Interviewer: The target is RNA polymerase sigma-70 factor (ECF subfamily) from Corynebacterium renale: MHGGDIYASATDEFLTRHHLAGDSRAFREIVRRHERAVRWVARRYARTEADIDDIVQDTFLKAAQKMDTFRGTAKLSTWLHRICMNVGADFMRHRFRREVPTDSADLSTFYAQLAWDPLDSWDTALWVRAALRHISAQQVVALVLIDAFGYSVKHVAAREGVAVGTIKSRRARGRDCLRMVLHA

The starting minibinder is: MDPYDEAVKEAQNQKENFDKYEKKLDEKFKNGEITEEEAKRYRIRGFIAFYLYLMSGVPPPKYKDL

Modelled complex:
């Protein structure tokens, strides 16, 4: 029986289990199924097609390596997009440090890359606007320091002079404001 | 300057800049300076830039006139 045909109709949960059992055909189908969406996310962090290819490749490599940590409480697509965002953010942080070291925040090429974004549907615009109305500066600080720069919750709590639970709440509420984009 | 404190200041500035961008966009649409389609595209672009900042720590380019 040809394994590719069977996997083409399989659920993401089925593919995940078979990848973890060592069947490389399962992960190949995961890549085939999700590559376009991951590439769409990667474009937001990339300046060239070569950058996009690198981010996509690294995303699936990390996904294959970390799949035993995927709990299945979220969609596989959401989990893959999160990995891609982290890979892309790391790519941008290295490029920013090397190419624009100081007060050169004018990244006009960055905006040009955003102009390629297909996120111009009316439903998406309404959803984005609703989420943005309610994110506070404190929530932005918590998200950026923890999720972008990798500071621990304990470290941020100590530096900000607040309880750990306060930082956890700020991060959670900030993520809720953006959840529609991450989990839609 | 301490990198932690620099990051906090930048995050606060970027929230403020995003809020100003959204307000200016609302004003331009209300005044007829941009169409509904242009306003929609600029809102999405502004959100994506801000979202990418939240996830990457890389400040978006300074806003230029619409």
């Amino acid at each position: 029986m040809h394994g590719g045909d069977i996997y083409a109709s399989a659920t993401d949960e089925f593919l995940t289990r078979h990848h973890l059992a060592g069947d490389s055909r399962a992960f190949r189908e995961i890549v085939r199924r999700h590559e376009r969406a991951v590439r769409w996310v990667a474009r937001r962090y990339a300046r060239t097609e070569a950058d996009i290819d690198d981010i996509v490749q690294d995303t699936f490599l990390k996904a294959a390596q970390k799949m035993d940590t995927f709990r299945g409480t979220a969609k596989l697509s959401t989990w893959l997009h999160r990995i891609c965002m982290n890979v892309g953010a790391d790519f941008m942080r290295h490029r920013f440090r090397r190419e624009v070291p100081t007060d050169s925040a004018d990244l006009s090429t960055f905006y040009a890359q955003l102009a390629w974004d297909p996120l111009d549907s009316w439903d998406t615009a309404l959803w984005v606007r609703a989420a943005l109305r309610h994110i506070s500066a404190q929530q932005v600080v918590a998200l950026v320091l923890i999720d972008a720069f990798g500071y621990s919750v304990k470290h941020v709590a100590a530096r900000e002079g607040v309880a750990v639970g306060t930082i956890k709440s700020r991060r959670a509420r900030g993520r809720d404001c953006l959840r529609m984009v991450l989990h839609a | 300057m301490d990198p932690y404190d620099e990051a906090v200041k930048e995050a606060q500035n970027q929230k403020e800049n995003f809020d100003k961008y959204e307000k200016k966009l609302d004003e331009k649409f209300k005044n007829g300076e941009i169409t509904e389609e242009e306003a929609k595209r600029y809102r999405i672009r502004g959100f994506i830039a801000f979202y990418l900042y939240l996830m990457s720590g890389v400040p978006p380019p300074k806003y230029k006139d619409l």

Designer: All structures and binding effects here are predicted by computation rather than measured.

Interviewer: Take G57->D. This binder loop glycine only grazes the target's V144, A148 and F149.

Designer: Computed binding drops sharply, and no reliable pose emerges. A charged side chain may fit poorly beside those nonpolar residues, or the loop may need glycine's flexibility.

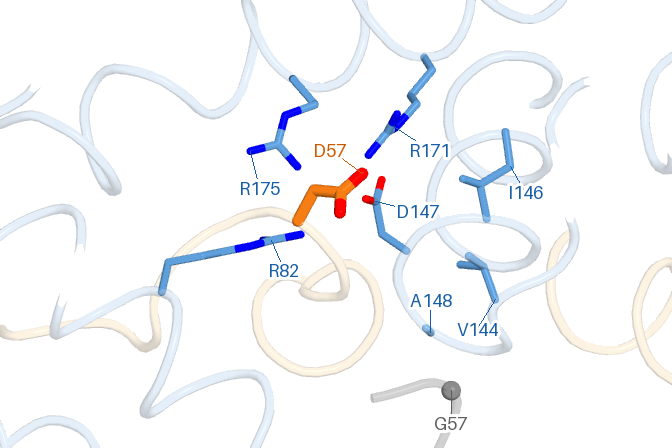
G57->D near target V144, D147 and A148, with the old side chain gray, the new one orange and target residues blue. Only one of the repeated predictions is pictured each time, with dashes for its possible hydrogen bonds; some don't hold up in repeat predictions, and the text doesn't count them.

Interviewer: What about K15->R + F50->Q? In helix 1, K15 hydrogen-bonds to the backbone of target I135 and lies against S136, A137 and V140. In helix 2, F50 brushes target L132, I135 and V140.

Designer: The pair is expected to hurt badly, leaving no dependable pose. Either change could be responsible.

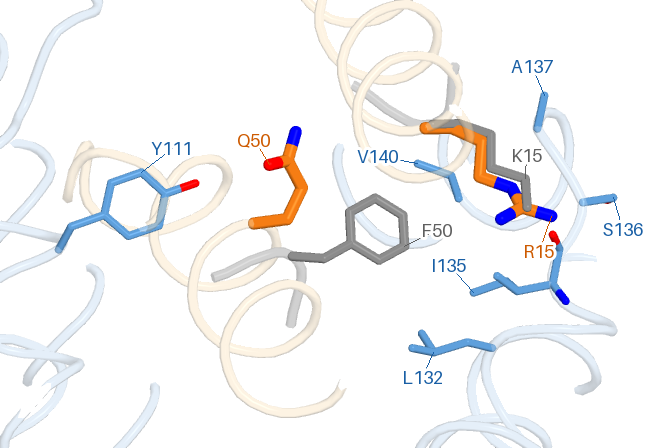
K15->R + F50->Q beside target L132, I135 and V140.

Interviewer: And F47->I? That helix 2 ring rests on target V128, L132 and V181.

Designer: The modelled interaction gets stronger, and this mutant becomes the parent. I47 meets target V128 and R129, while the binder's A7 and V8 reach target L145. The smaller hydrophobic side chain probably lets both helices settle better.

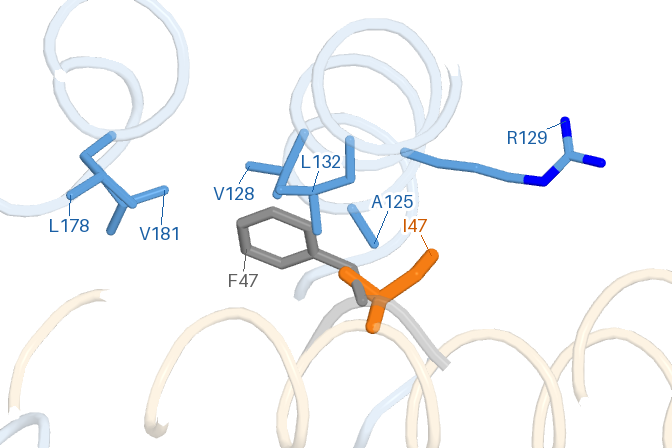
F47->I among target V128, R129, L132 and V181.

Interviewer: How does K40->W + I44->V fare? Both helix 2 residues lean on target W122.

Designer: It greatly underperforms in silico. W40 touches target W122 and A125, while V44 trades W122 for P118. Those contacts don't explain the drop.

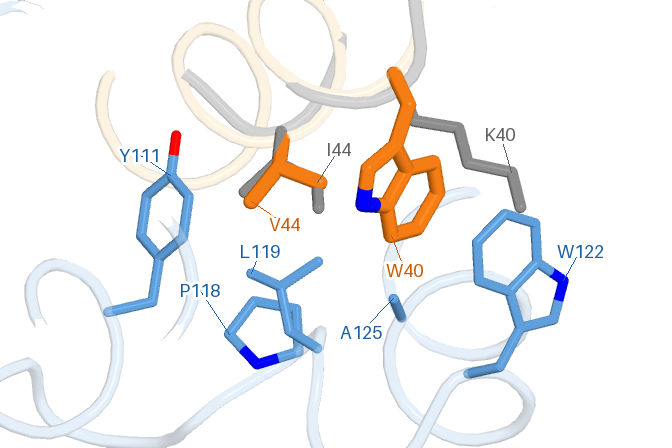
K40->W + I44->V near target P118, W122 and A125.

Interviewer: In helix 1, A11 sits against target V141. What does A11->M do?

Designer: Computed binding goes far down. M11 adds target V144, L145 and F149, but the binder's A7 loses L145 and its I47 loses V128. The longer side chain may prop the helices away from the target.

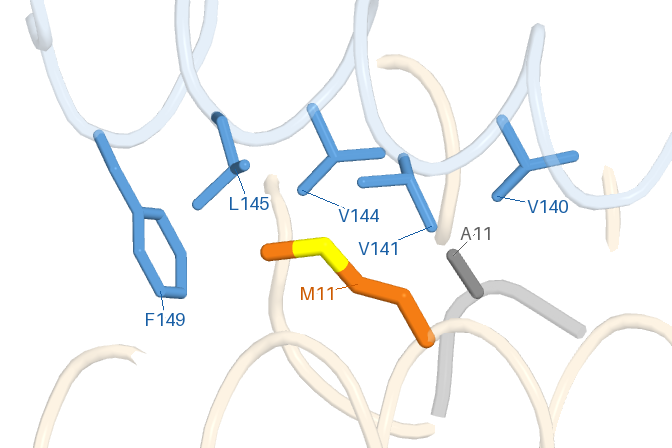
A11->M with target V141, V144, L145 and F149.

Interviewer: Consider M55->K, where helix 2 meets target L178.

Designer: It is predicted to be neutral, so the parent stays. The pose shifts, K55 only skims target A148 and L182, and the binder's D26 gains a salt bridge to target R133. Gains and losses may cancel.

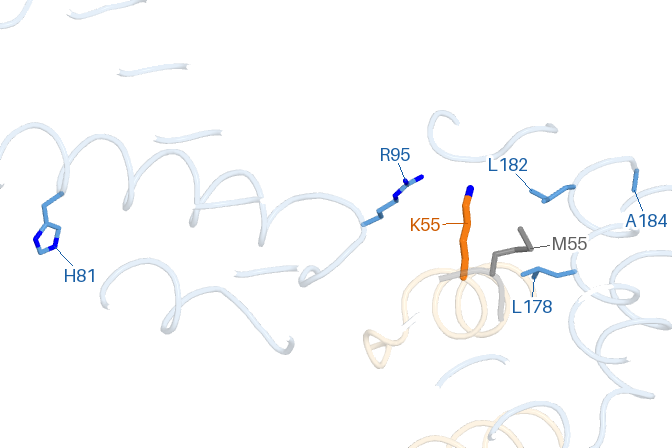
M55->K near target L178 and L182.

Interviewer: What of R41->M + L54->R in helix 2? R41 has no lasting target contact, while L54 nestles against target V140, L143 and L178.

Designer: The modelled interaction gets much weaker, with no trustworthy pose. Charge in that hydrophobic patch is the likelier culprit, though the changes aren't separated.

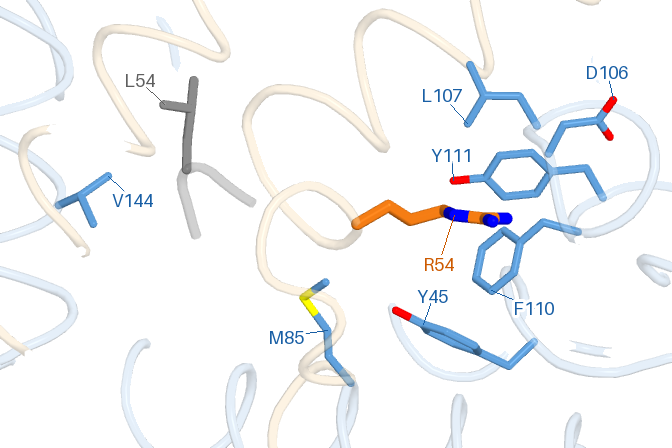
L54->R with target F110, Y111 and V144.

Interviewer: Y53, on helix 2, covers target V144. How about Y53->V?

Designer: That is predicted to be strongly deleterious. V53 hardly reaches V144, and the binder loses contacts with target V128, L145 and L178. Valine seems too short to replace the ring.

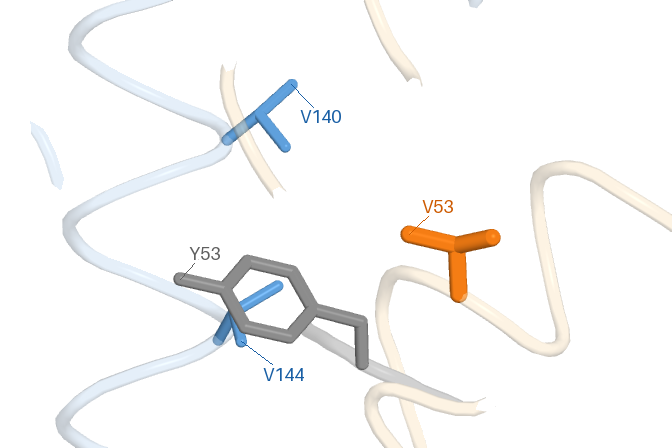
Y53->V beside target V140 and V144.

Interviewer: And Y51->L? This helix 2 tyrosine contacts target L178 and L182.

Designer: It outperforms the parent in silico and replaces it. The pose shifts, putting L51 against target L132 and V181, and the binder's R45 forms a salt bridge with target D54. A compact, nonpolar side chain plausibly suits this greasy surface better.

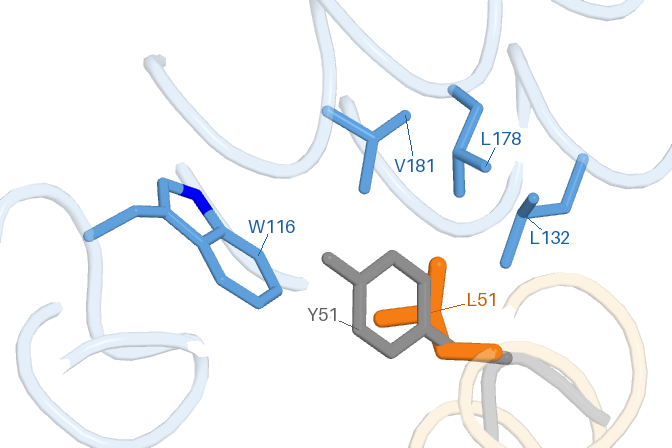
Y51->L among target L132, L178 and V181.

Interviewer: What happens with L54->F, at the leucine facing target V140, L143 and L178?

Designer: Computed binding goes down. F54 keeps those partners and adds target I135, G174 and C177, but the binder's I47 loses target V128 and its F50 loses I135. The ring may crowd a site that leucine already fills.

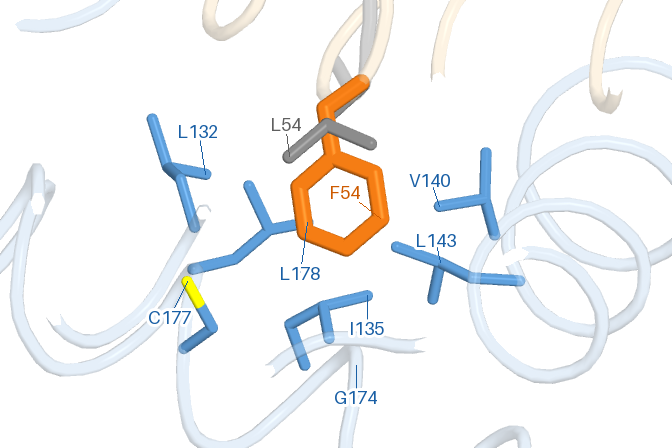
L54->F with target I135, V140, L143 and L178.

Interviewer: A49, in helix 2, scarcely meets target Q57. Does A49->N matter?

Designer: Predicted binding is about level, and the parent stands. N49 finds no stable partner. As the pose shifts, the binder's R45 loses target D54 while its Y4 regains target E160, perhaps an even trade.

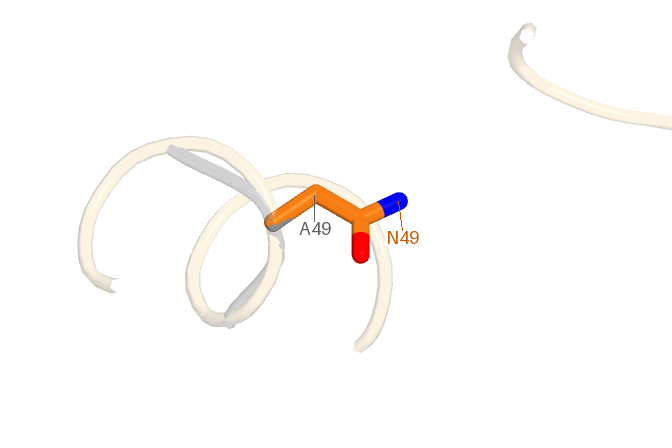
A49->N, with no target residue close enough to show.

Interviewer: Take K15->M + A49->T. The lysine now hydrogen-bonds to the backbone of target L132, R133 and I135, and the alanine just brushes Q57.

Designer: This is expected to hurt severely. M15 touches target I135, S136 and A137 without those bonds, T49 meets target Y111, and the pose moves. Losing lysine's amino group is a plausible cause, but T49 may contribute.

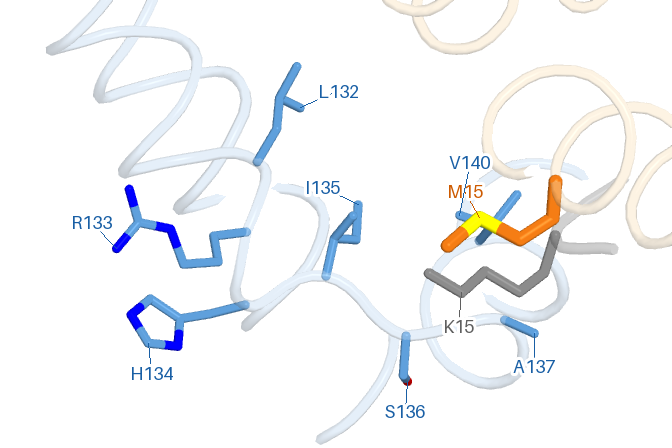
K15->M beside target L132, R133 and I135.

Interviewer: How does Y53->L do, replacing the ring over target V144?

Designer: It falls far below the parent in silico. L53 makes only glancing contact with V144, the pose shifts, and the binder's R45 loses its salt bridge to target D54. Like valine, leucine apparently lacks tyrosine's reach and flat face.

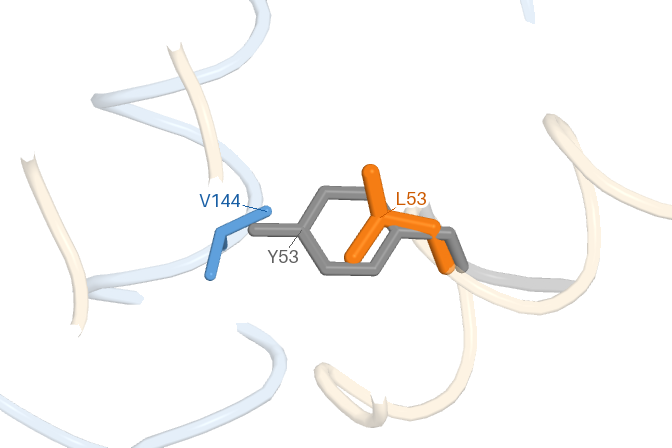
Y53->L next to target V144.

Interviewer: What about I48->M? That helix 2 isoleucine lies on target Q57 and L61.

Designer: The modelled interaction weakens. M48 keeps target L61 and swaps Q57 for D58. Methionine offers that acid no countercharge, though the contacts don't clearly explain the loss.

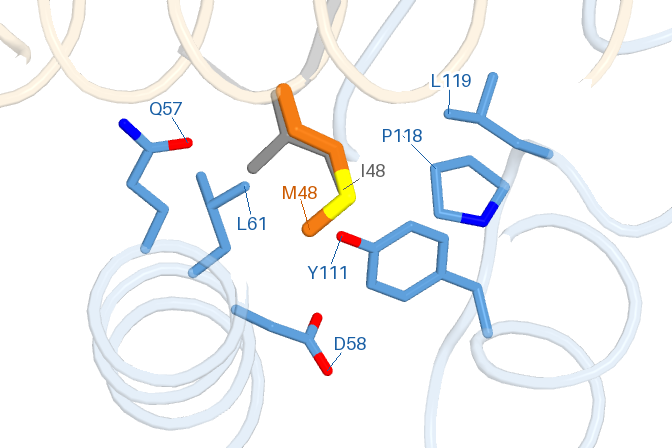
I48->M near target Q57, D58 and L61.

Interviewer: And K40->V + P61->S? K40 rests on target W122, and the loop residue P61 on target D53.

Designer: The pair is predicted to be deleterious. V40 adds target Y111 and L114, and S61 hydrogen-bonds to D53, but the binder's I47 loses target A125 and V128. That loosening may outweigh the gains, whichever change causes it.

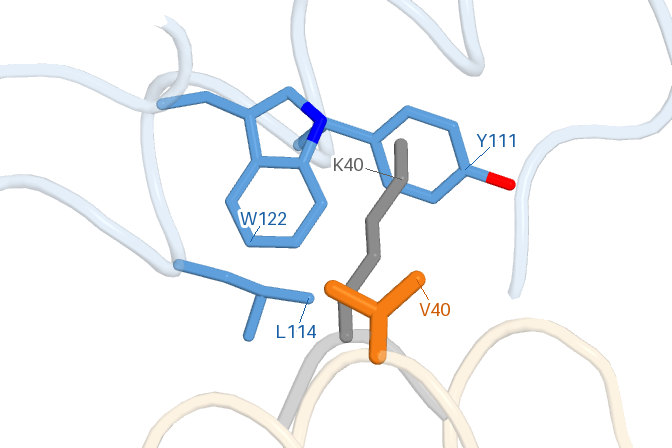
K40->V with target Y111, L114 and W122.

Interviewer: Consider Q12->L + F50->R. Q12, in helix 1, skims target V141, and F50 now sits against target L132 and I135.

Designer: Computed binding plunges, and no convincing pose is found. Both mutants that make position 50 polar fare badly, suggesting it needs a hydrophobic residue, although each carries another change.

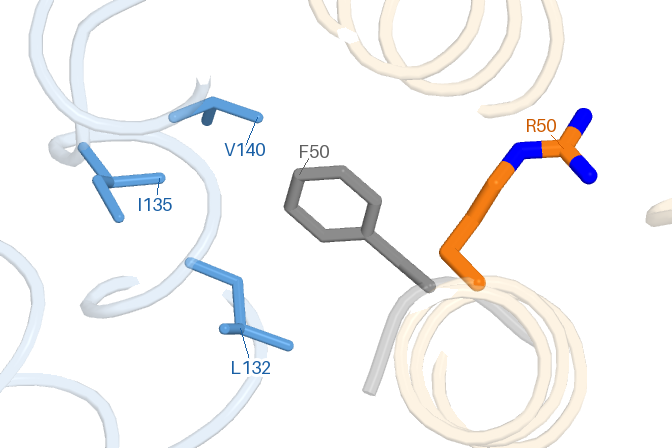
F50->R near target L132, I135 and V140.

Interviewer: What does R43->T + I48->R do? In helix 2, R43 touches target W122 and R129, close to the latter's positive charge, while I48 touches target Q57 and L61.

Designer: It is expected to help, and becomes the parent. T43 keeps both contacts without the like charge. R48 retains target L61 and forms salt bridges with D58 and D117, despite K62 nearby. Better charge matching is the likely reason, but neither change can be credited alone.

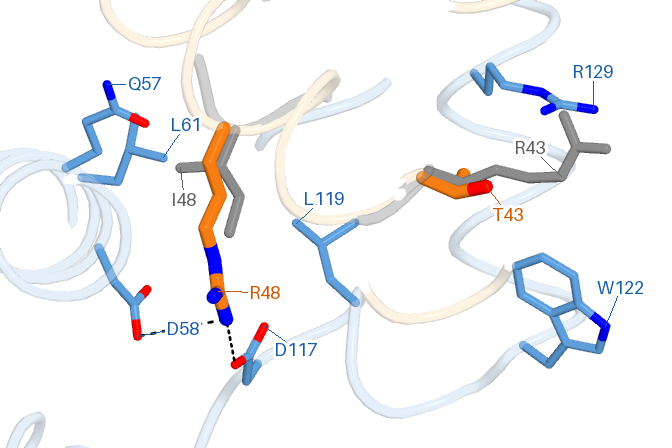
R43->T + I48->R among target D58, L61, D117, W122 and R129.

Interviewer: Which design is best overall?

Designer: The one carrying R43->T + F47->I + I48->R + Y51->L, which far outperforms the start in silico and has a confidently predicted interface: MDPYDEAVKEAQNQKENFDKYEKKLDEKFKNGEITEEEAKRYTIRGIRAFLLYLMSGVPPPKYKDL

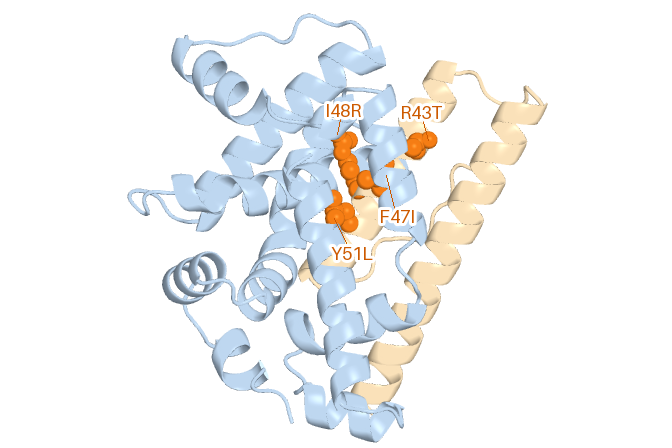
The final complex, with the target pale blue, the binder pale orange and side chains that differ from the start as orange spheres.

Interviewer: So what does this target want from a binder?

Designer: The predictions favor a closely fitted hydrophobic core along helix 2. Medium aliphatic side chains at binder positions 47, 51 and 54 meet target V128, L132, V140, L178 and V181, and aromatic rings do worse at each. Binder position 53, however, favors tyrosine over target V144, and 50 probably needs to stay nonpolar. In helix 1, Y4 lies against target Y151 and H155, position 11 favors small alanine, and K15 bonds to the target's backbone.

Around that core, the models favor complementary charge. The binder's D2 and D5 face target R159, its E22 and D26 face R129, and its R45 and R48 face the acidic D51, D54, D58 and D117. They argue against aspartate at binder position 57, extra bulk at 11 or 54, and probably positive charge at 43, 50 or 54.